# Mutating a nanobody against a zinc ribbon domain-containing protein

The target is a zinc ribbon domain-containing protein from Bacteroidota: MDSTGKQRARYVIEYFSNLMTATERLALRHIRSECKLAGVENQNLVNAYYKKGWLSTDPEVLALLNQGADQFMLNCAERILKEKPDEVFLNLCPRCGKLARTPQAKQCRFCGEDWH

The starting nanobody, numbered sequentially rather than by an antibody scheme: QVQLQESGGGLVQAGGSLRLSCAASGNLFRIYAMGWYRQAPGKERELVAGIYRNGRTYYADSVKGRFTISRDNAKNTVYLQMNSLKPEDTAVYYCAVLMLGSVSEGENYFYWGQGTQVTVSS

All structures and binding outcomes here come from calculation, and none has been measured.

Design 1. The mutation S102->R replaces a CDR3 serine that only grazes the target's R8. The predicted effect is strongly negative, and the starting nanobody remains the parent. The variant has no reliable bound arrangement. A long, positively charged side chain beside a target arginine may bring both repulsion and crowding.

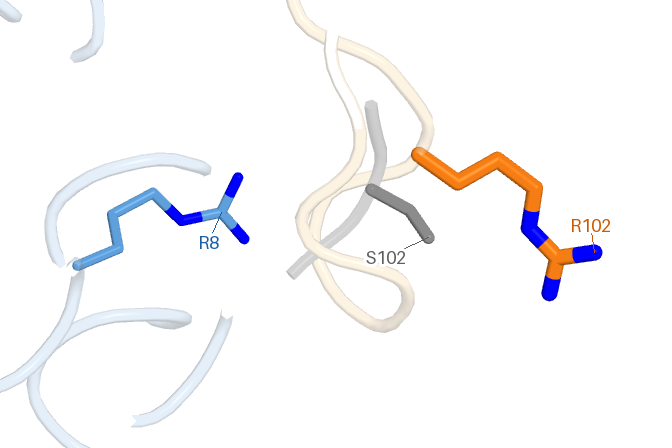
S102->R near the target's R8, with the old side chain in gray, the new one in orange and target residues in blue. These views use one predicted model apiece and draw its polar contacts as dashes; the text goes by what most predictions agree on, which may be fewer bonds.

Design 2. L98->E, L100->Y, G101->Y and E107->N all fall in CDR3. In the parent, L98 rests on the target's L92 and G97, L100 lies against its L90, the G101 backbone hydrogen-bonds to its R8, and E107 brushes its T4. The set is expected to hurt greatly and is dropped. No convincing complex emerges. Charge and bulk may disrupt the leucine contacts, but no single mutation can be blamed.

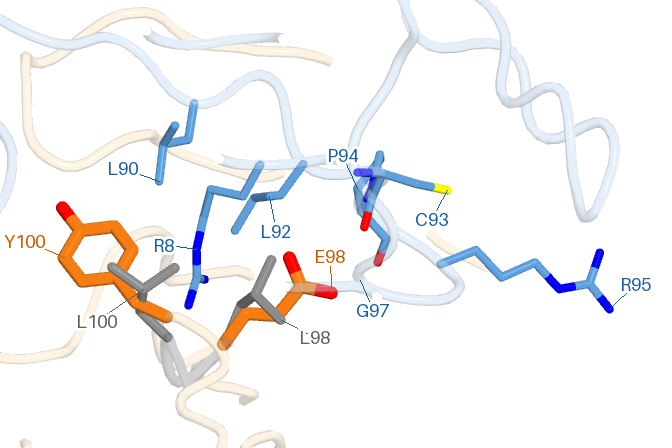
L100->Y and L98->E, overlaid on the parent's pose, with target residues including R8, L90, L92 and G97.

Design 3. N108->W changes a CDR3 asparagine that hydrogen-bonds to the backbone of the target's G97. The variant is a far poorer predicted binder, so the parent stands. Its placement on the target is uncertain. Tryptophan probably cannot reproduce the bond made by the small amide, and it needs much more room.

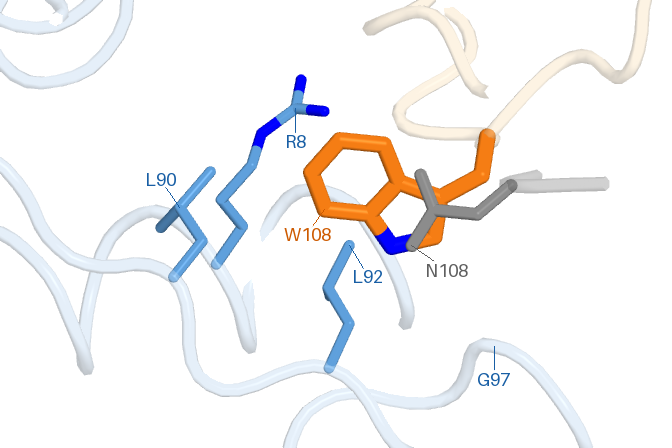
N108->W with the target's R8, L90, L92 and G97.

Design 4. A33->L enlarges a CDR1 residue that has no lasting contact with the target. The calculation favors it, and it becomes the parent. L33 now packs against the target's P94, probably filling space that alanine leaves empty beside the nonpolar proline ring. Elsewhere, the binder's R53 gains contact with the target's P85 and a salt bridge to its D86, while the binder's Y32 loses its hold on the target's L92 and its hydrogen bonds to the V88 and L90 backbone.

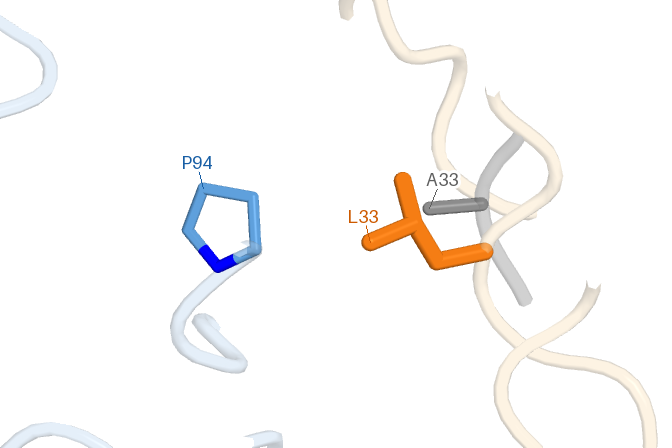
A33->L beside the target's P94.

Design 5. L98->F puts an aromatic ring in place of the CDR3 leucine lying on the target's L92 and G97. This is predicted to be highly deleterious and is not kept. F98 touches the same residues, and the binder's Y32 gains packing on the target's L81, so the contacts do not explain the drop. The site may suit the shape of leucine better than that of a flat, rigid ring.

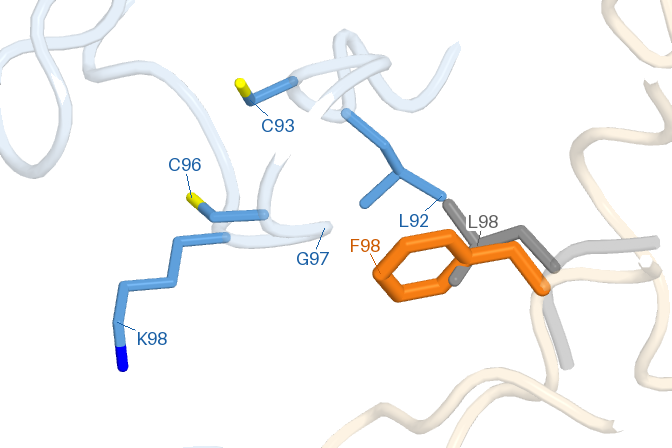
L98->F with the target's L92, C93, C96, G97 and K98.

Design 6. Y32->Q, R56->L, L98->E and G106->S span all three CDRs. The parent's Y32 packs on the target's L90 and hydrogen-bonds to its L81 backbone. R56 leans on the target's F89, L98 covers its L92 and G97, and G106 skims its T4. The combination is strongly disfavored by the calculation and is discarded. Q32 touches the target's L90 and L92, L56 and E98 keep their partners, and the S106 backbone bonds to the target's T4. The binder's F29 also gains contacts, but N108 loses its bond to the target's G97 and F110 leaves its R95. Glutamate against a nonpolar patch is a plausible cause, though it is not tested alone.

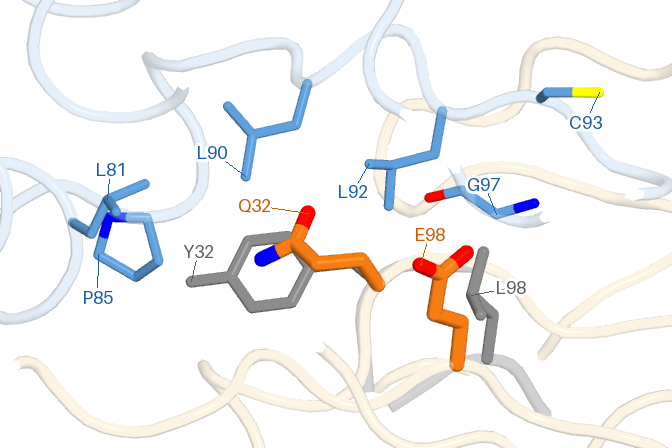
Y32->Q and L98->E with target residues including L81, L90, L92 and G97.

Design 7. This design combines Y52->F and R56->Y in CDR2 with G106->N and F110->G in CDR3. Y52 packs on the target's F89 and L92 and hydrogen-bonds to the L92 backbone. R56 contacts the target's F89, G106 barely reaches its T4, and F110 covers its R95, C96 and G97. Predicted binding is much poorer, and the parent is unchanged. The model finds no dependable pose. Removing the Y52 hydroxyl and the whole F110 ring could each be costly.

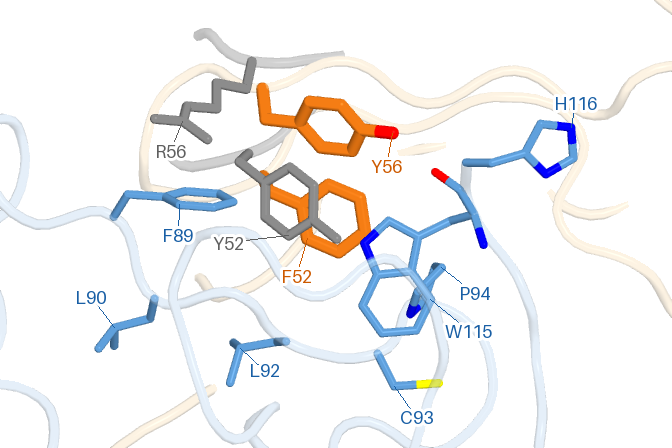
Y52->F and R56->Y, overlaid on the parent's pose, with target residues including F89, L92, P94 and W115.

Design 8. N54->V alters a CDR2 residue that sits against the target's F89. The mutation is expected to help and is carried forward with L33. V54 keeps that contact, and the binder's Y52 gains packing and a hydrogen bond with the target's W115. A small hydrophobic side chain is likely a better neighbor for a phenyl ring than a polar amide, which must give up water to pack there.

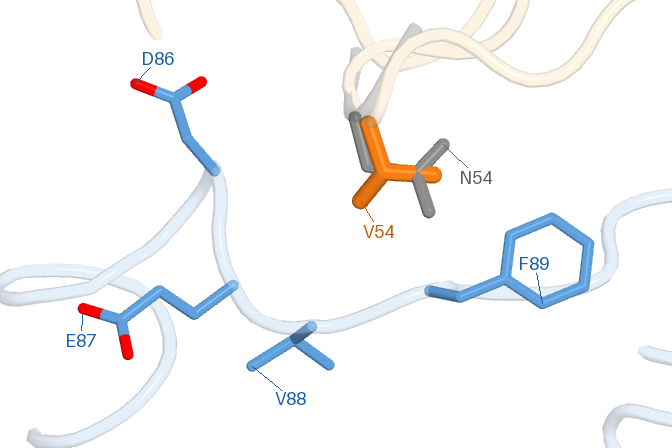
N54->V with the target's D86, E87, V88 and F89.

Design 9. Y52->N, V54->F and Y58->S in CDR2 accompany G101->W in CDR3. The parent's Y52 packs on the target's F89, L92 and W115, hydrogen-bonding to the latter two. V54 meets the target's F89, Y58 lies on its P94 and W115, and the G101 backbone bonds to its R8. The predicted effect is large and negative, so none is kept. No bound arrangement is trustworthy. Shrinking both tyrosines may strip away packing, while the new rings may not fit.

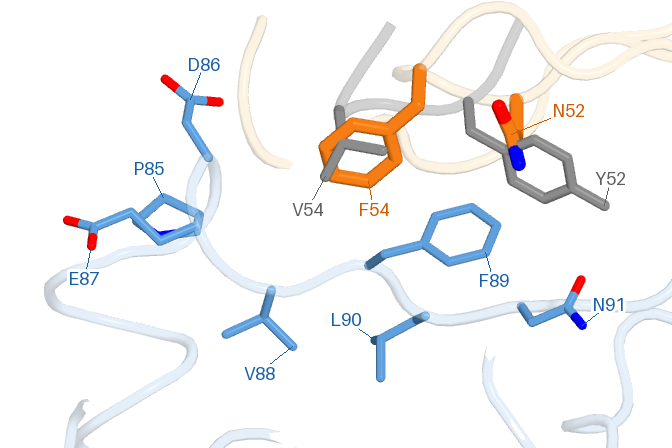
V54->F and Y52->N along the target's P85 to N91.

Design 10. L33->E places a carboxylate at the CDR1 position that packs on the target's P94. It is expected to hurt badly, and leucine stays. E33 only grazes the target's L92, C93 and P94, while the binder's L47 and Y52 lose packing on the target's E113 and W115, respectively. With leucine ranking above both alanine and glutamate, this spot appears to need a side chain that is long enough to reach and also nonpolar.

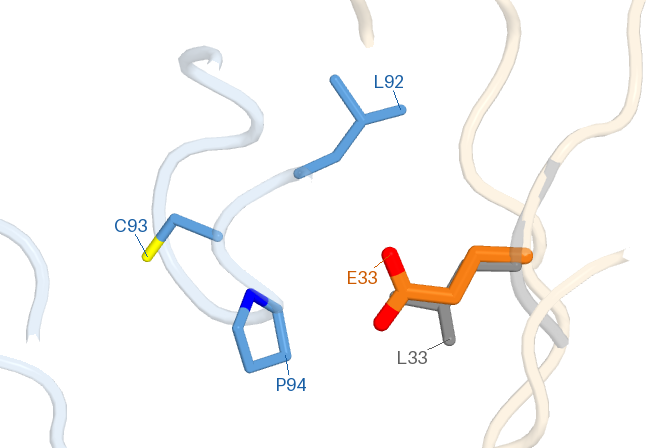
L33->E with the target's L92, C93 and P94.

Design 11. S104->I changes a CDR3 residue with no persistent target contact. It is predicted to be neutral and is not adopted. I104 also stays clear of the target, so its added hydrophobic surface presumably finds no partner. Other contacts come and go, including a new salt bridge from the binder's R30 to the target's E78, with no evident net effect.

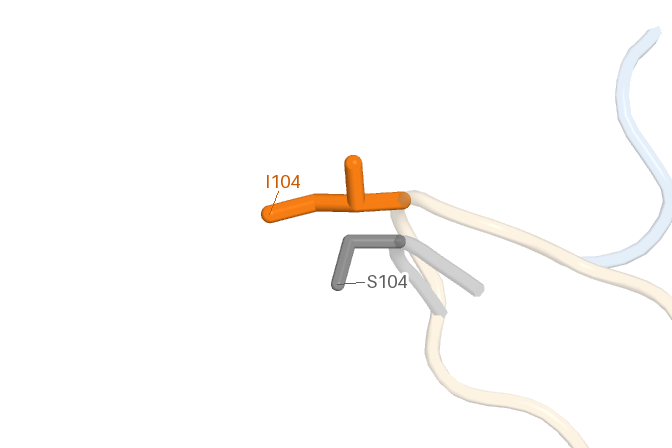
S104->I, with no target residue close enough to draw.

Design 12. F29->Y adds a hydroxyl to a CDR1 ring that does not steadily touch the target. The calculation is essentially indifferent, and the parent is retained. Y29 makes no stable contact either, which probably explains the tolerance. The binder's Y52 loses its contacts with the target's W115 amid other shifts, suggesting that these are dispensable.

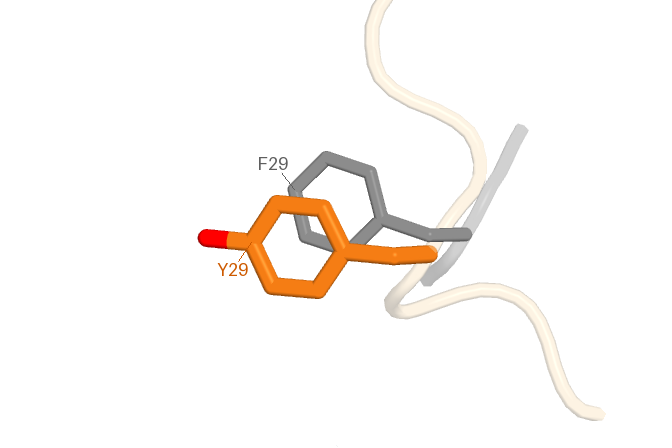
F29->Y, with no target residue near enough to show.

Design 13. Y52->F and Y59->Q in CDR2 join L98->Y and L100->K in CDR3. Y52 engages the target's F89, L92 and W115, and Y59 brushes its H116. L98 rests on the target's L92 and G97, and L100 on its R8 and L90. The result is a much poorer predicted binder and is set aside. Its pose is unresolved. Possible causes include the missing hydroxyl at 52, another ring at 98 and a lysine near the target's R8.

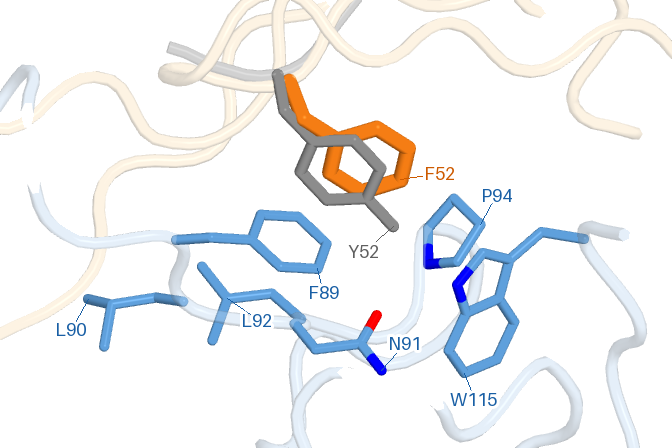
Y52->F, overlaid on the parent's pose, with target residues including F89, L92, P94 and W115.

Design 14. Y32->N in CDR1, R53->L and Y58->L in CDR2, and S104->I in CDR3 arrive together. Y32 packs on the target's L81 and L90, and R53 touches its P85 and forms a salt bridge with its D86. Y58 lies on the target's P94 and W115, while S104 has no regular partner. The set is predicted to be beneficial and becomes the parent. N32 now meets the target's L92, L53 keeps P85 without the salt bridge, L58 keeps P94 and W115, and I104 remains free. The binder's V54 and L100 gain packing on the target's D86 and L92, respectively, and R30 pairs with its E78, while Y52 leaves its W115. Smaller side chains may let the loops settle more snugly. The credit cannot be divided, although S104->I alone is neutral in design 11.

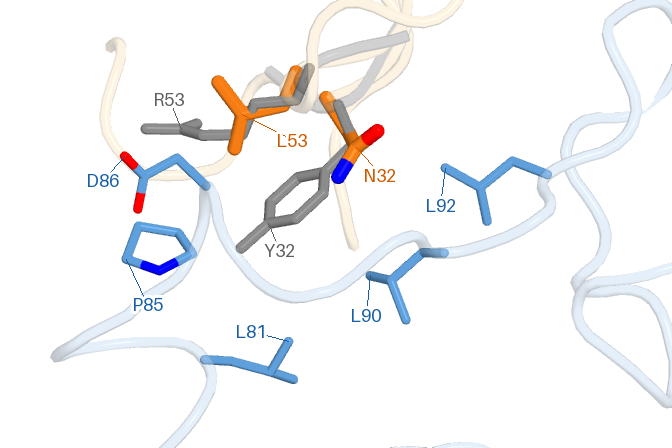
Y32->N and R53->L with the target's L81, P85, D86, L90 and L92.

Design 15. G101->S adds a small side chain where the CDR3 backbone hydrogen-bonds to the target's R8. The predicted effect is negligible, and glycine stays. S101 has no steady contact, but the backbone of the binder's S102 takes over the bond to R8, which may compensate. The binder's R30 also moves from the target's E78 and R8 toward its L81 and P85.

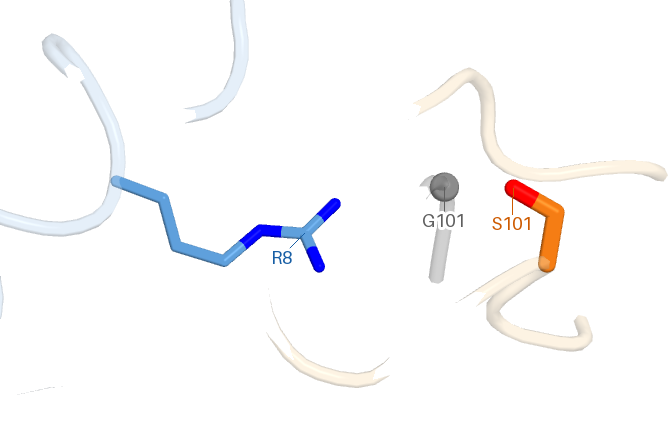
G101->S near the target's R8.

Design 16. Y52->S in CDR2 comes with L98->F, S102->H and N108->S in CDR3. Y52 packs on the target's F89 and L92 and bonds to the L92 backbone, and L98 covers its L92 and G97. S102 grazes the target's R8, and N108 bonds to its G97 backbone. The calculation heavily disfavors the set, leaving the parent in place. No credible complex forms in the model. L98->F, damaging alone in design 5, may be enough to explain this, though the other mutations could add to it.

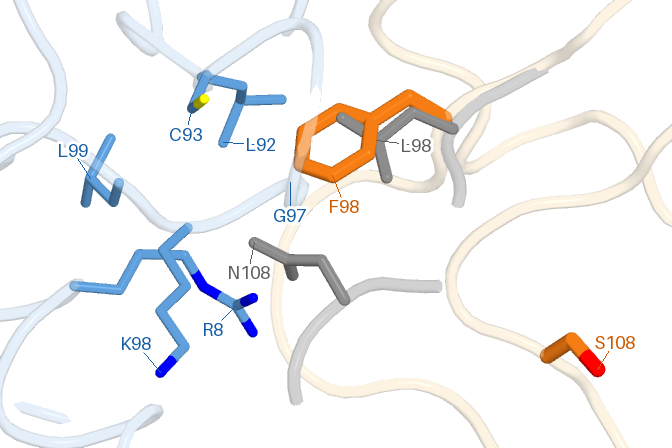
L98->F and N108->S, overlaid on the parent's pose, with target residues including R8, L92, G97 and K98.

Design 17. E105->D shortens an acidic CDR3 residue that has no consistent target contact. Predicted binding is about the same, so glutamate is retained. D105 likewise finds no partner, and keeping the charge at an unengaged position probably changes little.

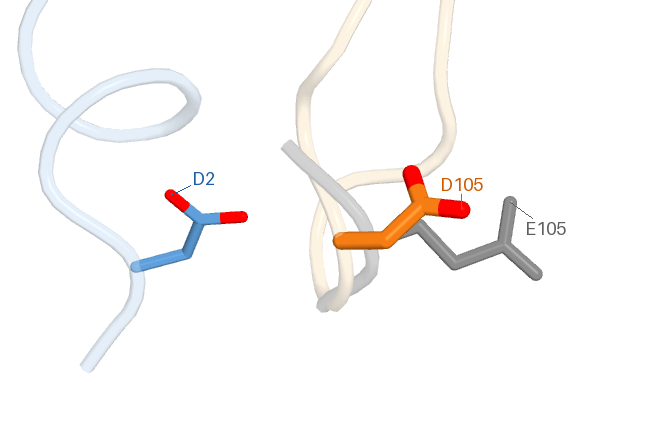
E105->D with the target's D2.

Design 18. Y109->R swaps a CDR3 ring without stable target contacts for a positive charge. It is expected neither to help nor to hurt and is not taken up. R109 does not engage the target either. Although it lies between the binder's contacting residues N108 and F110, its side chain presumably points away from the interface.

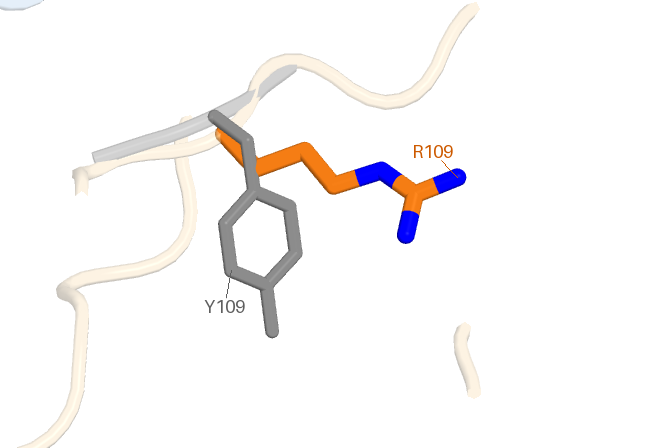
Y109->R, with no target residue within drawing range.

The best overall is design 14, which carries Y32->N, A33->L, R53->L, N54->V, Y58->L and S104->I. It is a far better predicted binder than the start, and its interface is modelled with confidence.

Its sequence is: QVQLQESGGGLVQAGGSLRLSCAASGNLFRINLMGWYRQAPGKERELVAGIYLVGRTLYADSVKGRFTISRDNAKNTVYLQMNSLKPEDTAVYYCAVLMLGSVIEGENYFYWGQGTQVTVSS

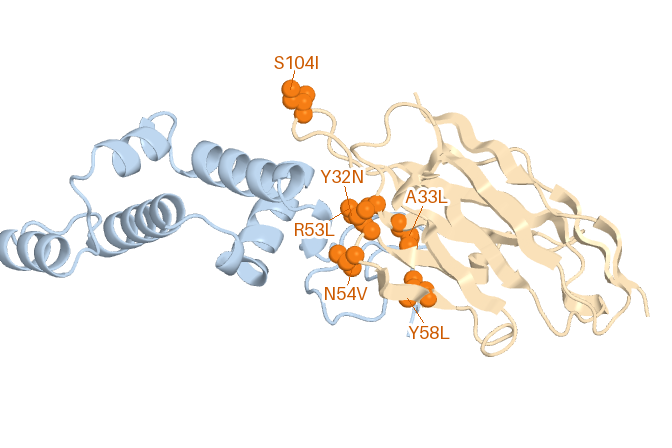
The whole final complex, with the target in pale blue, the binder in pale orange and the side chains that differ from the start as orange spheres.

The predictions favor a binder that covers the target's loop from F89 to G97 with well-fitted nonpolar side chains. The binder's L33, Y37, L47 and L58 surround the target's P94, Y52, V54 and R56 meet its F89, and L98 and L100 lie on its L92. The clearest single gains come from leucine at binder position 33 and valine at 54. Leucines at 53 and 58 and asparagine at 32 are supported only as a group.

Polar contacts complete the modelled interface. The binder's Y37, Y52 and N108 hydrogen-bond to the target backbone at P94, L92 and G97, respectively. Its CDR3 backbone bonds to the target's R8, and its E44 and R30 pair with the target's R95 and E78. Y52 and F110, which covers the target's R95 to G97, look worth keeping, though they are only ever replaced alongside other residues.

The calculations argue against glutamate at binder position 33, phenylalanine at 98, arginine at 102 and tryptophan at 108, and every design that replaces L98 fares much worse. Positions 29, 104, 105 and 109 tolerate the mutations tried but offer no predicted gain. The favored changes supply a medium-sized hydrophobic side chain where the target has a nonpolar surface within reach, while preserving the hydrogen bonds to its loop backbone at L92, P94 and G97.